The target is the flagellar protein FlgN from Clostridium.

Target sequence: MKEELKDIMVKEYNALKNLLNSLDKQHQLFLQNDIFALENMVKVIENNNKSIAELEVERRKLVGANSMKDIINVFKDEELENNYRDINMLLQEIKFQKDSNELLFKQGLVFTNRVLNIFSPNRNLKTYNSLGKIGR

Starting nanobody, numbered sequentially along the chain: QVQLVETGGGLVQAGGSLRLSCAASGNILSSYDNGWFRQAPGKQRELVAAIYSGSITYYADSVKGRFTISRDNTKGSVYLQMNSLKPEDTAVYYCAAGLALSEGVAIDYWGRGTQVTVSS

Predicted starting complex, target first:
Amino acid sequence: MKEELKDIMVKEYNALKNLLNSLDKQHQLFLQNDIFALENMVKVIENNNKSIAELEVERRKLVGANSMKDIINVFKDEELENNYRDINMLLQEIKFQKDSNELLFKQGLVFTNRVLNIFSPNRNLKTYNSLGKIGR
Amino acid sequence: QVQLVETGGGLVQAGGSLRLSCAASGNILSSYDNGWFRQAPGKQRELVAAIYSGSITYYADSVKGRFTISRDNTKGSVYLQMNSLKPEDTAVYYCAAGLALSEGVAIDYWGRGTQVTVSS
């Protein structure tokens, strides 16, 4: 059980790392305005999430109702503790990257409006209502 | 701030059924894995059911076969159908959304909870 748990956690870490890499690529594709690649990235990210979910299910089946903190305290295994810590740190990094990408999408809309205002003959009169078709 | 709101809790006789609903401002539930946790008095909060990407589900052994989690991506709602309820199911039930539904370490959003009481 301990070695099987270590194997699952390593796989989960790698799946989470793949998600982070995909989010980083999503960030770059947004900056490039590559709409077709962004659409394809949706599928890639969905597959990353599916892999993570399958591993979470495997881990939960193995540990049952026990918390990972309690399991680590029972086994007192340094490798398990390091894996758990690394996964938690990676989850925080993923959250920050997701938030950054979402903010970038919002700033991209604002930036587009600023560019249009600069080139408009009456740049101070352009309103965000004319861009409402983009949505939130 | 986004809030998750649980509804559908209440008092029910043993053997009865309840359906919990979870909604969020905006459509954020479709962007995350979703789960239901519960906390009985004097016990730690436990994951009861989860729904992941690709319609993959998890159920705690104590509820397997009796509870069903589902998600309506059109409405952005998550449901927990609880059948054949037992007094042991009495707890506050929390809706959660996050990337990895493990002991709450990476849960991005929690609901306030809804009380479920099962009388014998």

All structures and outcomes here were computed from predicted models of the interface, and none was measured.

## Variant 1: positions 101 and 102

Leu101→Lys + Ser102→His scored below the starting design. In the binder's CDR3, Leu101 had only grazed target Glu56, while Ser102 had hydrogen-bonded to target Arg59. The variant could not be placed with confidence, so its contacts are unknown. A new positive charge near the target's arginines may have been unfavorable.

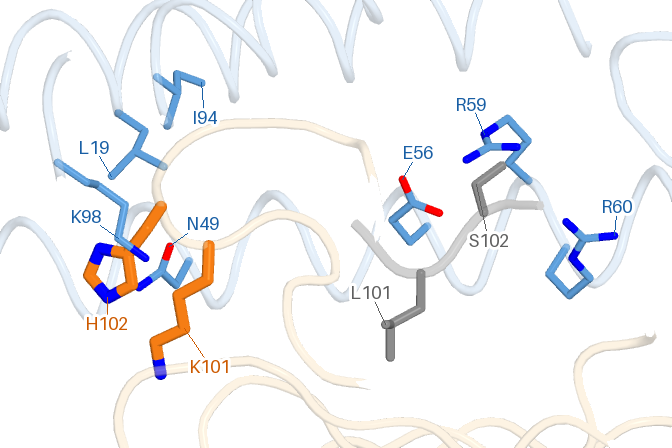
Leu101→Lys + Ser102→His laid onto the earlier pose near target Glu56, Arg59 and Arg60, with old side chains gray, new ones orange and target residues blue. Only one of the repeated predictions is pictured each time, with dashes for its possible hydrogen bonds; the text follows the consensus of the predictions, so the two can differ.

## Variant 2: positions 53, 56 and 58

Ser53→Trp + Ile56→Lys + Tyr58→Glu weakened the modelled interaction. These CDR2 residues had lain along a target helix: Ser53 against Asn49, Ile56 against Lys50 and Glu54, and Tyr58 against Arg60. No reliable pose emerged. Added bulk and the exchange of two packing side chains for charged ones were both plausible causes.

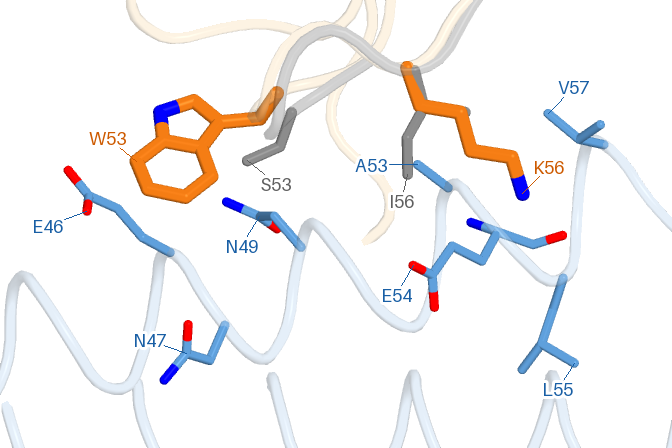
Ser53→Trp and Ile56→Lys laid onto the earlier pose near target Asn49, Ala53 and Glu54.

## Variant 3: positions 58 and 103

Tyr58→Trp + Glu103→Asp was predicted to strengthen binding, and both substitutions were carried forward. CDR2 Trp58 rested on target Arg60 as tyrosine had, offering a broader ring. In CDR3, Glu103 had formed a salt bridge with Arg60, packed against target Ser67 and Met68, and hydrogen-bonded to the Met68 backbone. The shorter Asp103 only brushed these residues and target Tyr84.

Binder Leu99 also gained contact with target Leu91. Better packing may have outweighed the lost polar contacts, but neither substitution could be credited alone.

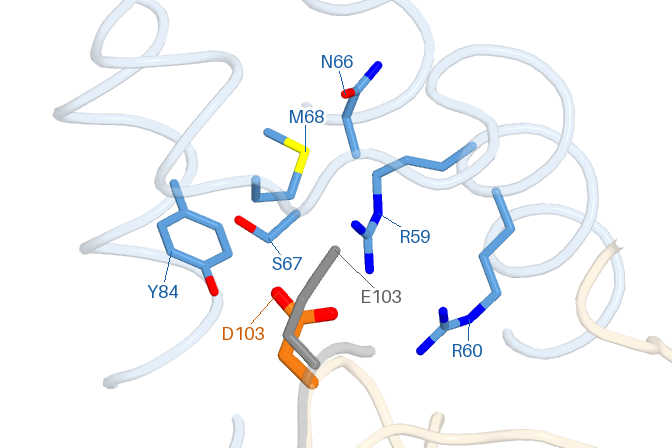
Glu103→Asp beside target Arg60, Ser67, Met68 and Tyr84.

## Variant 4: positions 56, 106 and 107

Ile56→Trp + Ala106→Phe + Ile107→Asn scored far below the best design so far. CDR2 Ile56 had lightly touched target Ala53, Glu54 and Val57. In CDR3, Ala106 had sat against target Leu91, and Ile107 had lacked a consistent partner. The two large rings may not have fitted, though the pose was too uncertain to tell.

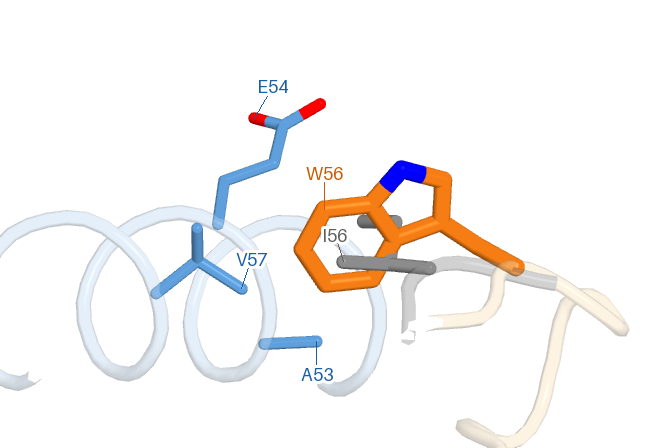
Ile56→Trp near target Ala53, Glu54 and Val57.

## Variant 5: position 32

With Tyr32→Lys alone, the modelled interaction got weaker. The CDR1 tyrosine had packed against target Lys98, and the variant had no dependable pose. An aromatic ring can lie along a lysine's hydrocarbon stem, whereas a second lysine gives up that flat surface and may be repelled.

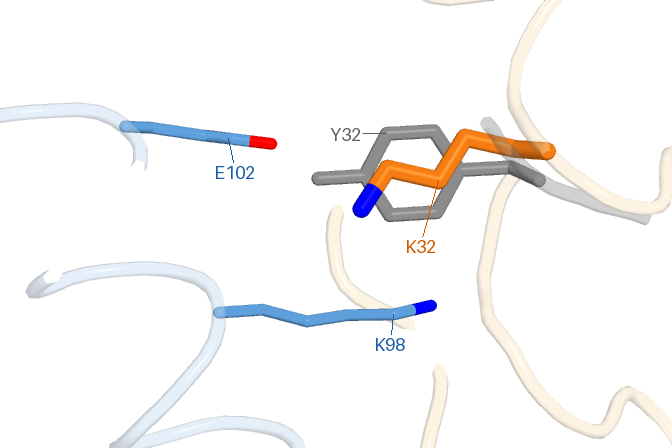
Tyr32→Lys laid onto the earlier pose beside target Lys98 and Glu102.

## Variant 6: positions 53, 101 and 102

Ser53→Val + Leu101→Val + Ser102→Tyr scored above the best design so far and replaced it. CDR2 Val53 kept serine's contact with target Asn49. In CDR3, Leu101 had lacked a steady partner, whereas Val101 packed against target Glu56 and Leu91.

Ser102 had only skimmed target Glu56, Arg59 and Arg60. Tyr102 hydrogen-bonded to target Glu12, packed among Glu12, Arg59, Met68, Tyr84 and Ile87, and made backbone hydrogen bonds to Glu56 and Arg60. A ring with a polar tip suits such a mixed pocket, although this variant did not isolate its effect.

Elsewhere, binder Val105 reached target Leu91, and the Ile107 backbone bonded to target Lys95. Binder Tyr52 lost its packing against target Glu56 and Val57, and binder Leu99 left Leu91.

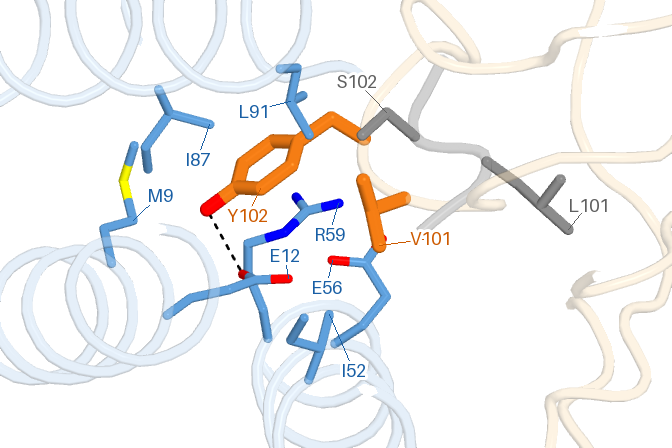
Ser102→Tyr and Leu101→Val among target Glu12, Glu56, Arg59, Ile87 and Leu91.

## Variant 7: positions 32 and 103

Tyr32→Arg + Asp103→Trp was predicted to weaken binding greatly. CDR1 Tyr32 had been in faint contact with target Lys98 and Glu102, and CDR3 Asp103 had hydrogen-bonded to target Tyr84. No trustworthy pose was found. Tryptophan removed the carboxylate and may have crowded the loop, while arginine again put a positive charge near Lys98.

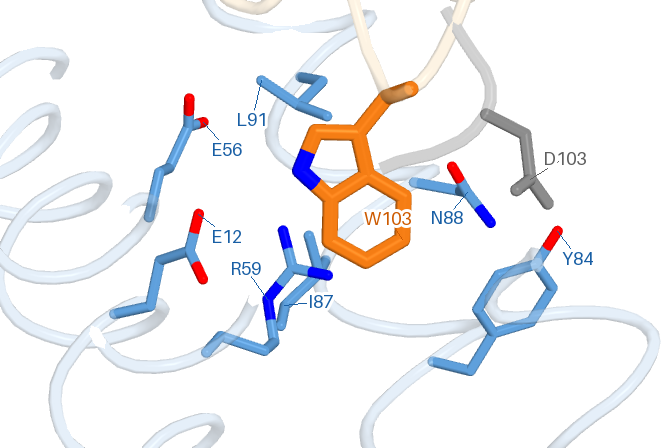
Asp103→Trp near target Arg59, Tyr84, Ile87 and Asn88.

## Variant 8: positions 32 and 102

Tyr32→Leu + Tyr102→Met gave a weaker modelled interaction. The binder adopted a different pose, with CDR1 Leu32 against target Asn49 instead of near Lys98 and Glu102. CDR3 Met102 still packed among target Arg59, Met68, Tyr84 and Ile87, added Met9, and kept the backbone bond to Glu56. However, the hydrogen bonds to target Glu12 and Arg60 were gone. Hydrophobic filling may have been only part of what tyrosine supplied.

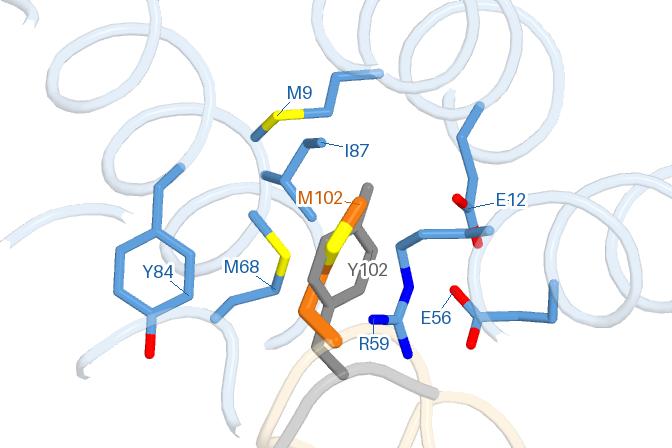
Tyr102→Met among target Met9, Glu12, Arg59, Met68, Tyr84 and Ile87.

## Variant 9: positions 58 and 101

Trp58→Phe + Val101→Glu fell far below the best design so far. The pose shifted, and CDR2 Phe58 packed against target Arg60 and Gly64, where tryptophan had covered Val57 and Arg60. CDR3 Glu101 traded valine's packing on target Glu56 and Leu91 for a salt bridge with Arg60 and backbone bonds to Glu56 and Arg59.

Binder Tyr52 regained target Glu56 and Val57, but Tyr102 lost its backbone bonds and Val105 left target Leu91. Binder Asp33 also came close to the like-charged target Glu56. The new salt bridge apparently could not make up for this disruption.

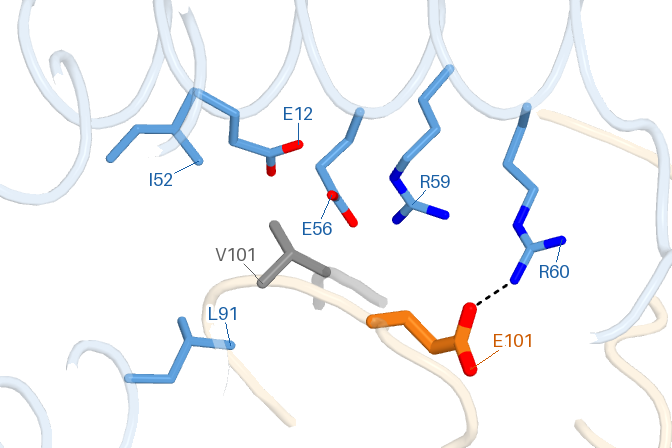
Val101→Glu near target Glu56, Arg59, Arg60 and Leu91.

## Variant 10: positions 30, 52 and 109

Under Ser30→Gln + Tyr52→Lys + Tyr109→Ala, the modelled interaction became much weaker. CDR1 position 30 had no steady contact before or after. CDR2 Tyr52 had packed against target Ala53, but in the variant's different pose Lys52 merely grazed target Arg60. CDR3 Ala109 lost tyrosine's hydrogen bond to target Glu102 and found no replacement. Either tyrosine may have helped to orient the binder.

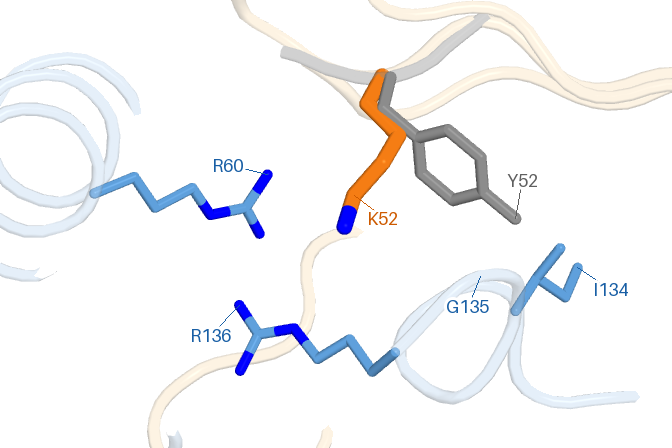
Tyr52→Lys, with the old binder laid onto the new pose, near target Arg60, Ile134, Gly135 and Arg136.

## Variant 11: positions 52, 98 and 103

Tyr52→Asn + Gly98→Asn + Asp103→Trp scored far below the best design so far. CDR2 Tyr52 had rested on target Ala53. In CDR3, Gly98 had just reached target Lys98, and Asp103 had bonded to target Tyr84. The pose was unresolved, leaving lost aromatic packing, reduced loop flexibility and tryptophan's bulk as possible explanations.

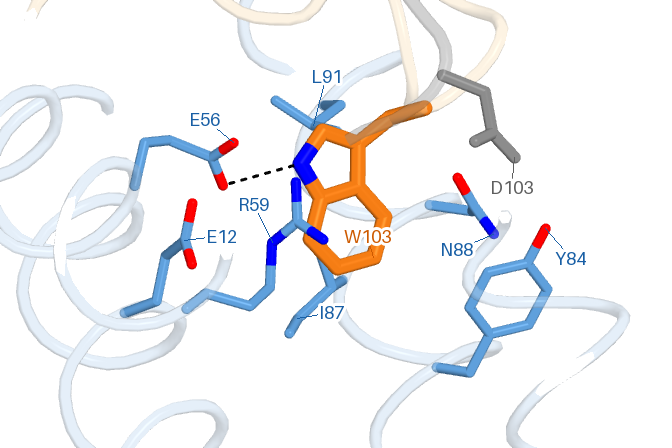
Asp103→Trp with target Arg59, Tyr84, Ile87 and Asn88 nearby.

## Variant 12: positions 102 and 106

Tyr102→Ser + Ala106→Ile was predicted to weaken binding. With the binder in a different pose, Ser102 kept only the backbone bond to target Glu56, losing the ring's packing and the bonds to Glu12 and Arg60. Further along CDR3, Ile106 extended alanine's contact with target Leu91 to Ile94, Lys95 and Lys98. That extra packing seemed insufficient to offset the emptied pocket.

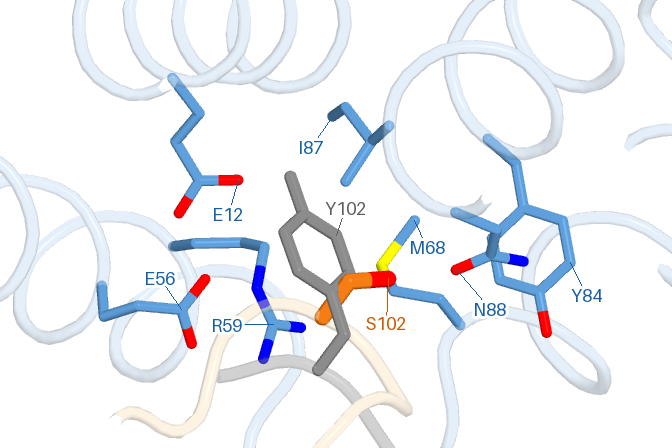
Tyr102→Ser among target Glu12, Glu56, Arg59, Met68, Tyr84 and Ile87.

## Variant 13: positions 52 and 103

Tyr52→Arg + Asp103→Ser sharply weakened the modelled interaction. The pair removed the CDR2 ring that lay on target Ala53 and the CDR3 carboxylate that bonded to target Tyr84. Because the variant could not be positioned reliably, the contacts did not show which loss mattered more.

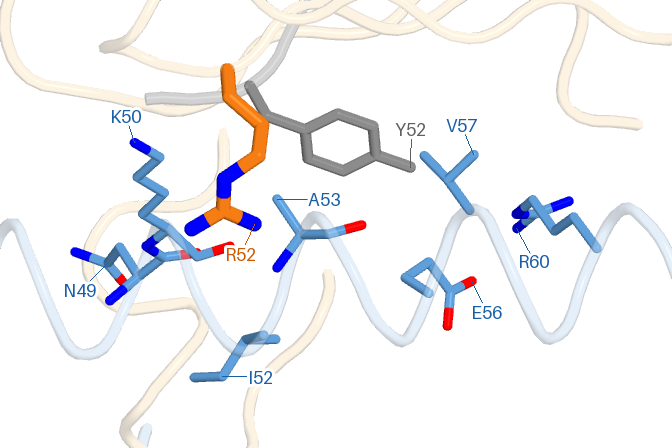
Tyr52→Arg laid onto the earlier pose near target Ala53, Glu56, Val57 and Arg60.

## Variant 14: position 103

Asp103→Glu left the modelled interaction about the same, and aspartate was retained. Both CDR3 side chains hydrogen-bonded to target Tyr84. In this setting, a carboxylate of either length appeared to serve.

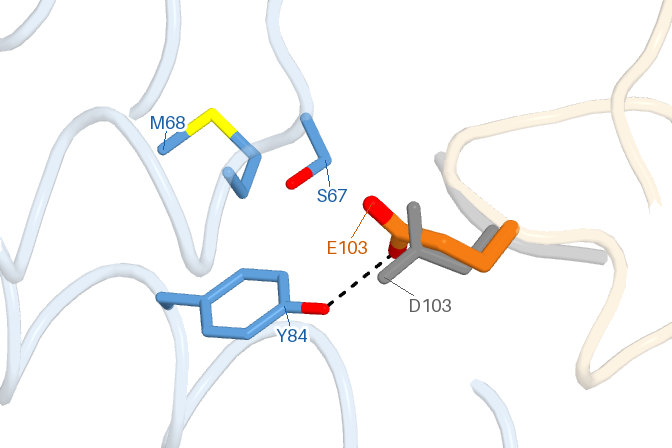
Asp103→Glu beside target Ser67, Met68 and Tyr84.

## Variant 15: position 100

Ala100→Met scored above the best design so far and was kept. Like alanine, CDR3 Met100 made only glancing contact with target Glu56, so its own contacts did not explain the gain. Binder Tyr52 gained packing against target Glu56, Ile56 against target Glu54, and Tyr102 against target Leu91. Binder Leu47 lost contact with target Arg60, and the Ile107 backbone lost its bond to target Lys95. Methionine may have acted indirectly by changing how the loops settled.

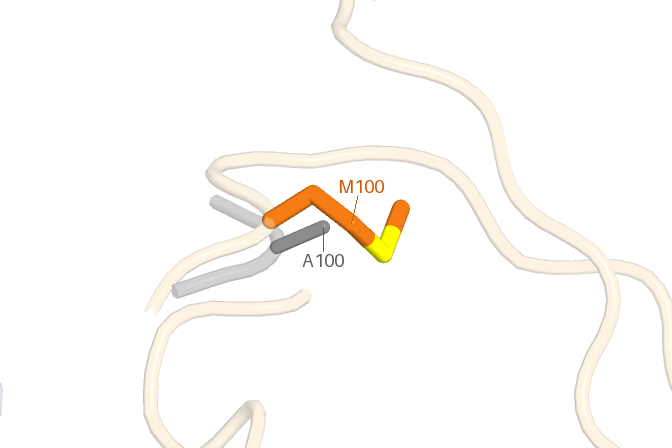
Ala100→Met, with no target residue close enough to be drawn.

## Final design

Variant 15 was the best overall, carrying Ser53→Val + Tyr58→Trp + Ala100→Met + Leu101→Val + Ser102→Tyr + Glu103→Asp. It scored far above the starting design, with a confidently predicted interface.

Final sequence: QVQLVETGGGLVQAGGSLRLSCAASGNILSSYDNGWFRQAPGKQRELVAAIYVGSITWYADSVKGRFTISRDNTKGSVYLQMNSLKPEDTAVYYCAAGLMVYDGVAIDYWGRGTQVTVSS

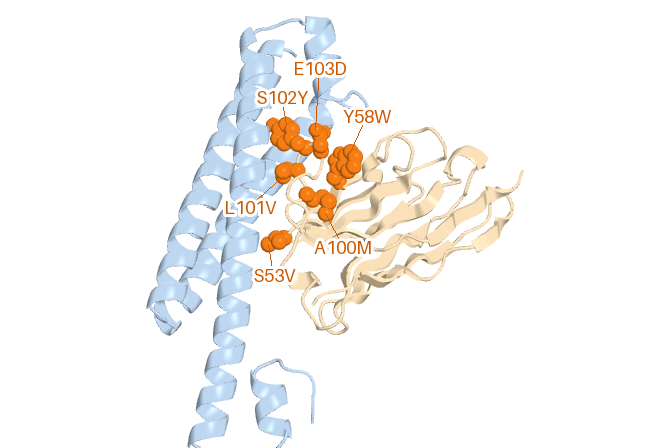
The final complex, with the target pale blue, the binder pale orange and side chains that differ from the start as orange spheres.

## What the predictions favor against FlgN

In CDR3, the predictions favored tyrosine at 102, packed among target Arg59, Met68, Tyr84, Ile87 and Leu91 and hydrogen-bonded to Glu12. They also favored an acidic residue at 103 for target Tyr84, and methionine at 100. Compact nonpolar residues at binder positions 101, 105 and 106 covered target Leu91, with Leu99 on target Ile94. Binder Asp108 formed salt bridges with target Lys95 and Lys98, despite lying near target Asp99, and Tyr109 hydrogen-bonded to target Glu102.

In CDR2, the favored arrangement set aromatic rings at 52 and 58 along the target helix from Ala53 to Arg60. Beside them, branched hydrophobic residues at 53 and 56 met target Asn49 and Glu54.

The predictions disfavored lysine at binder position 32. Variants also scored lower when they replaced Tyr52 or Tyr102, put a charge at 101, or placed large rings at 53, 56, 103 or 106. Those substitutions always came with others, so their individual costs remained uncertain.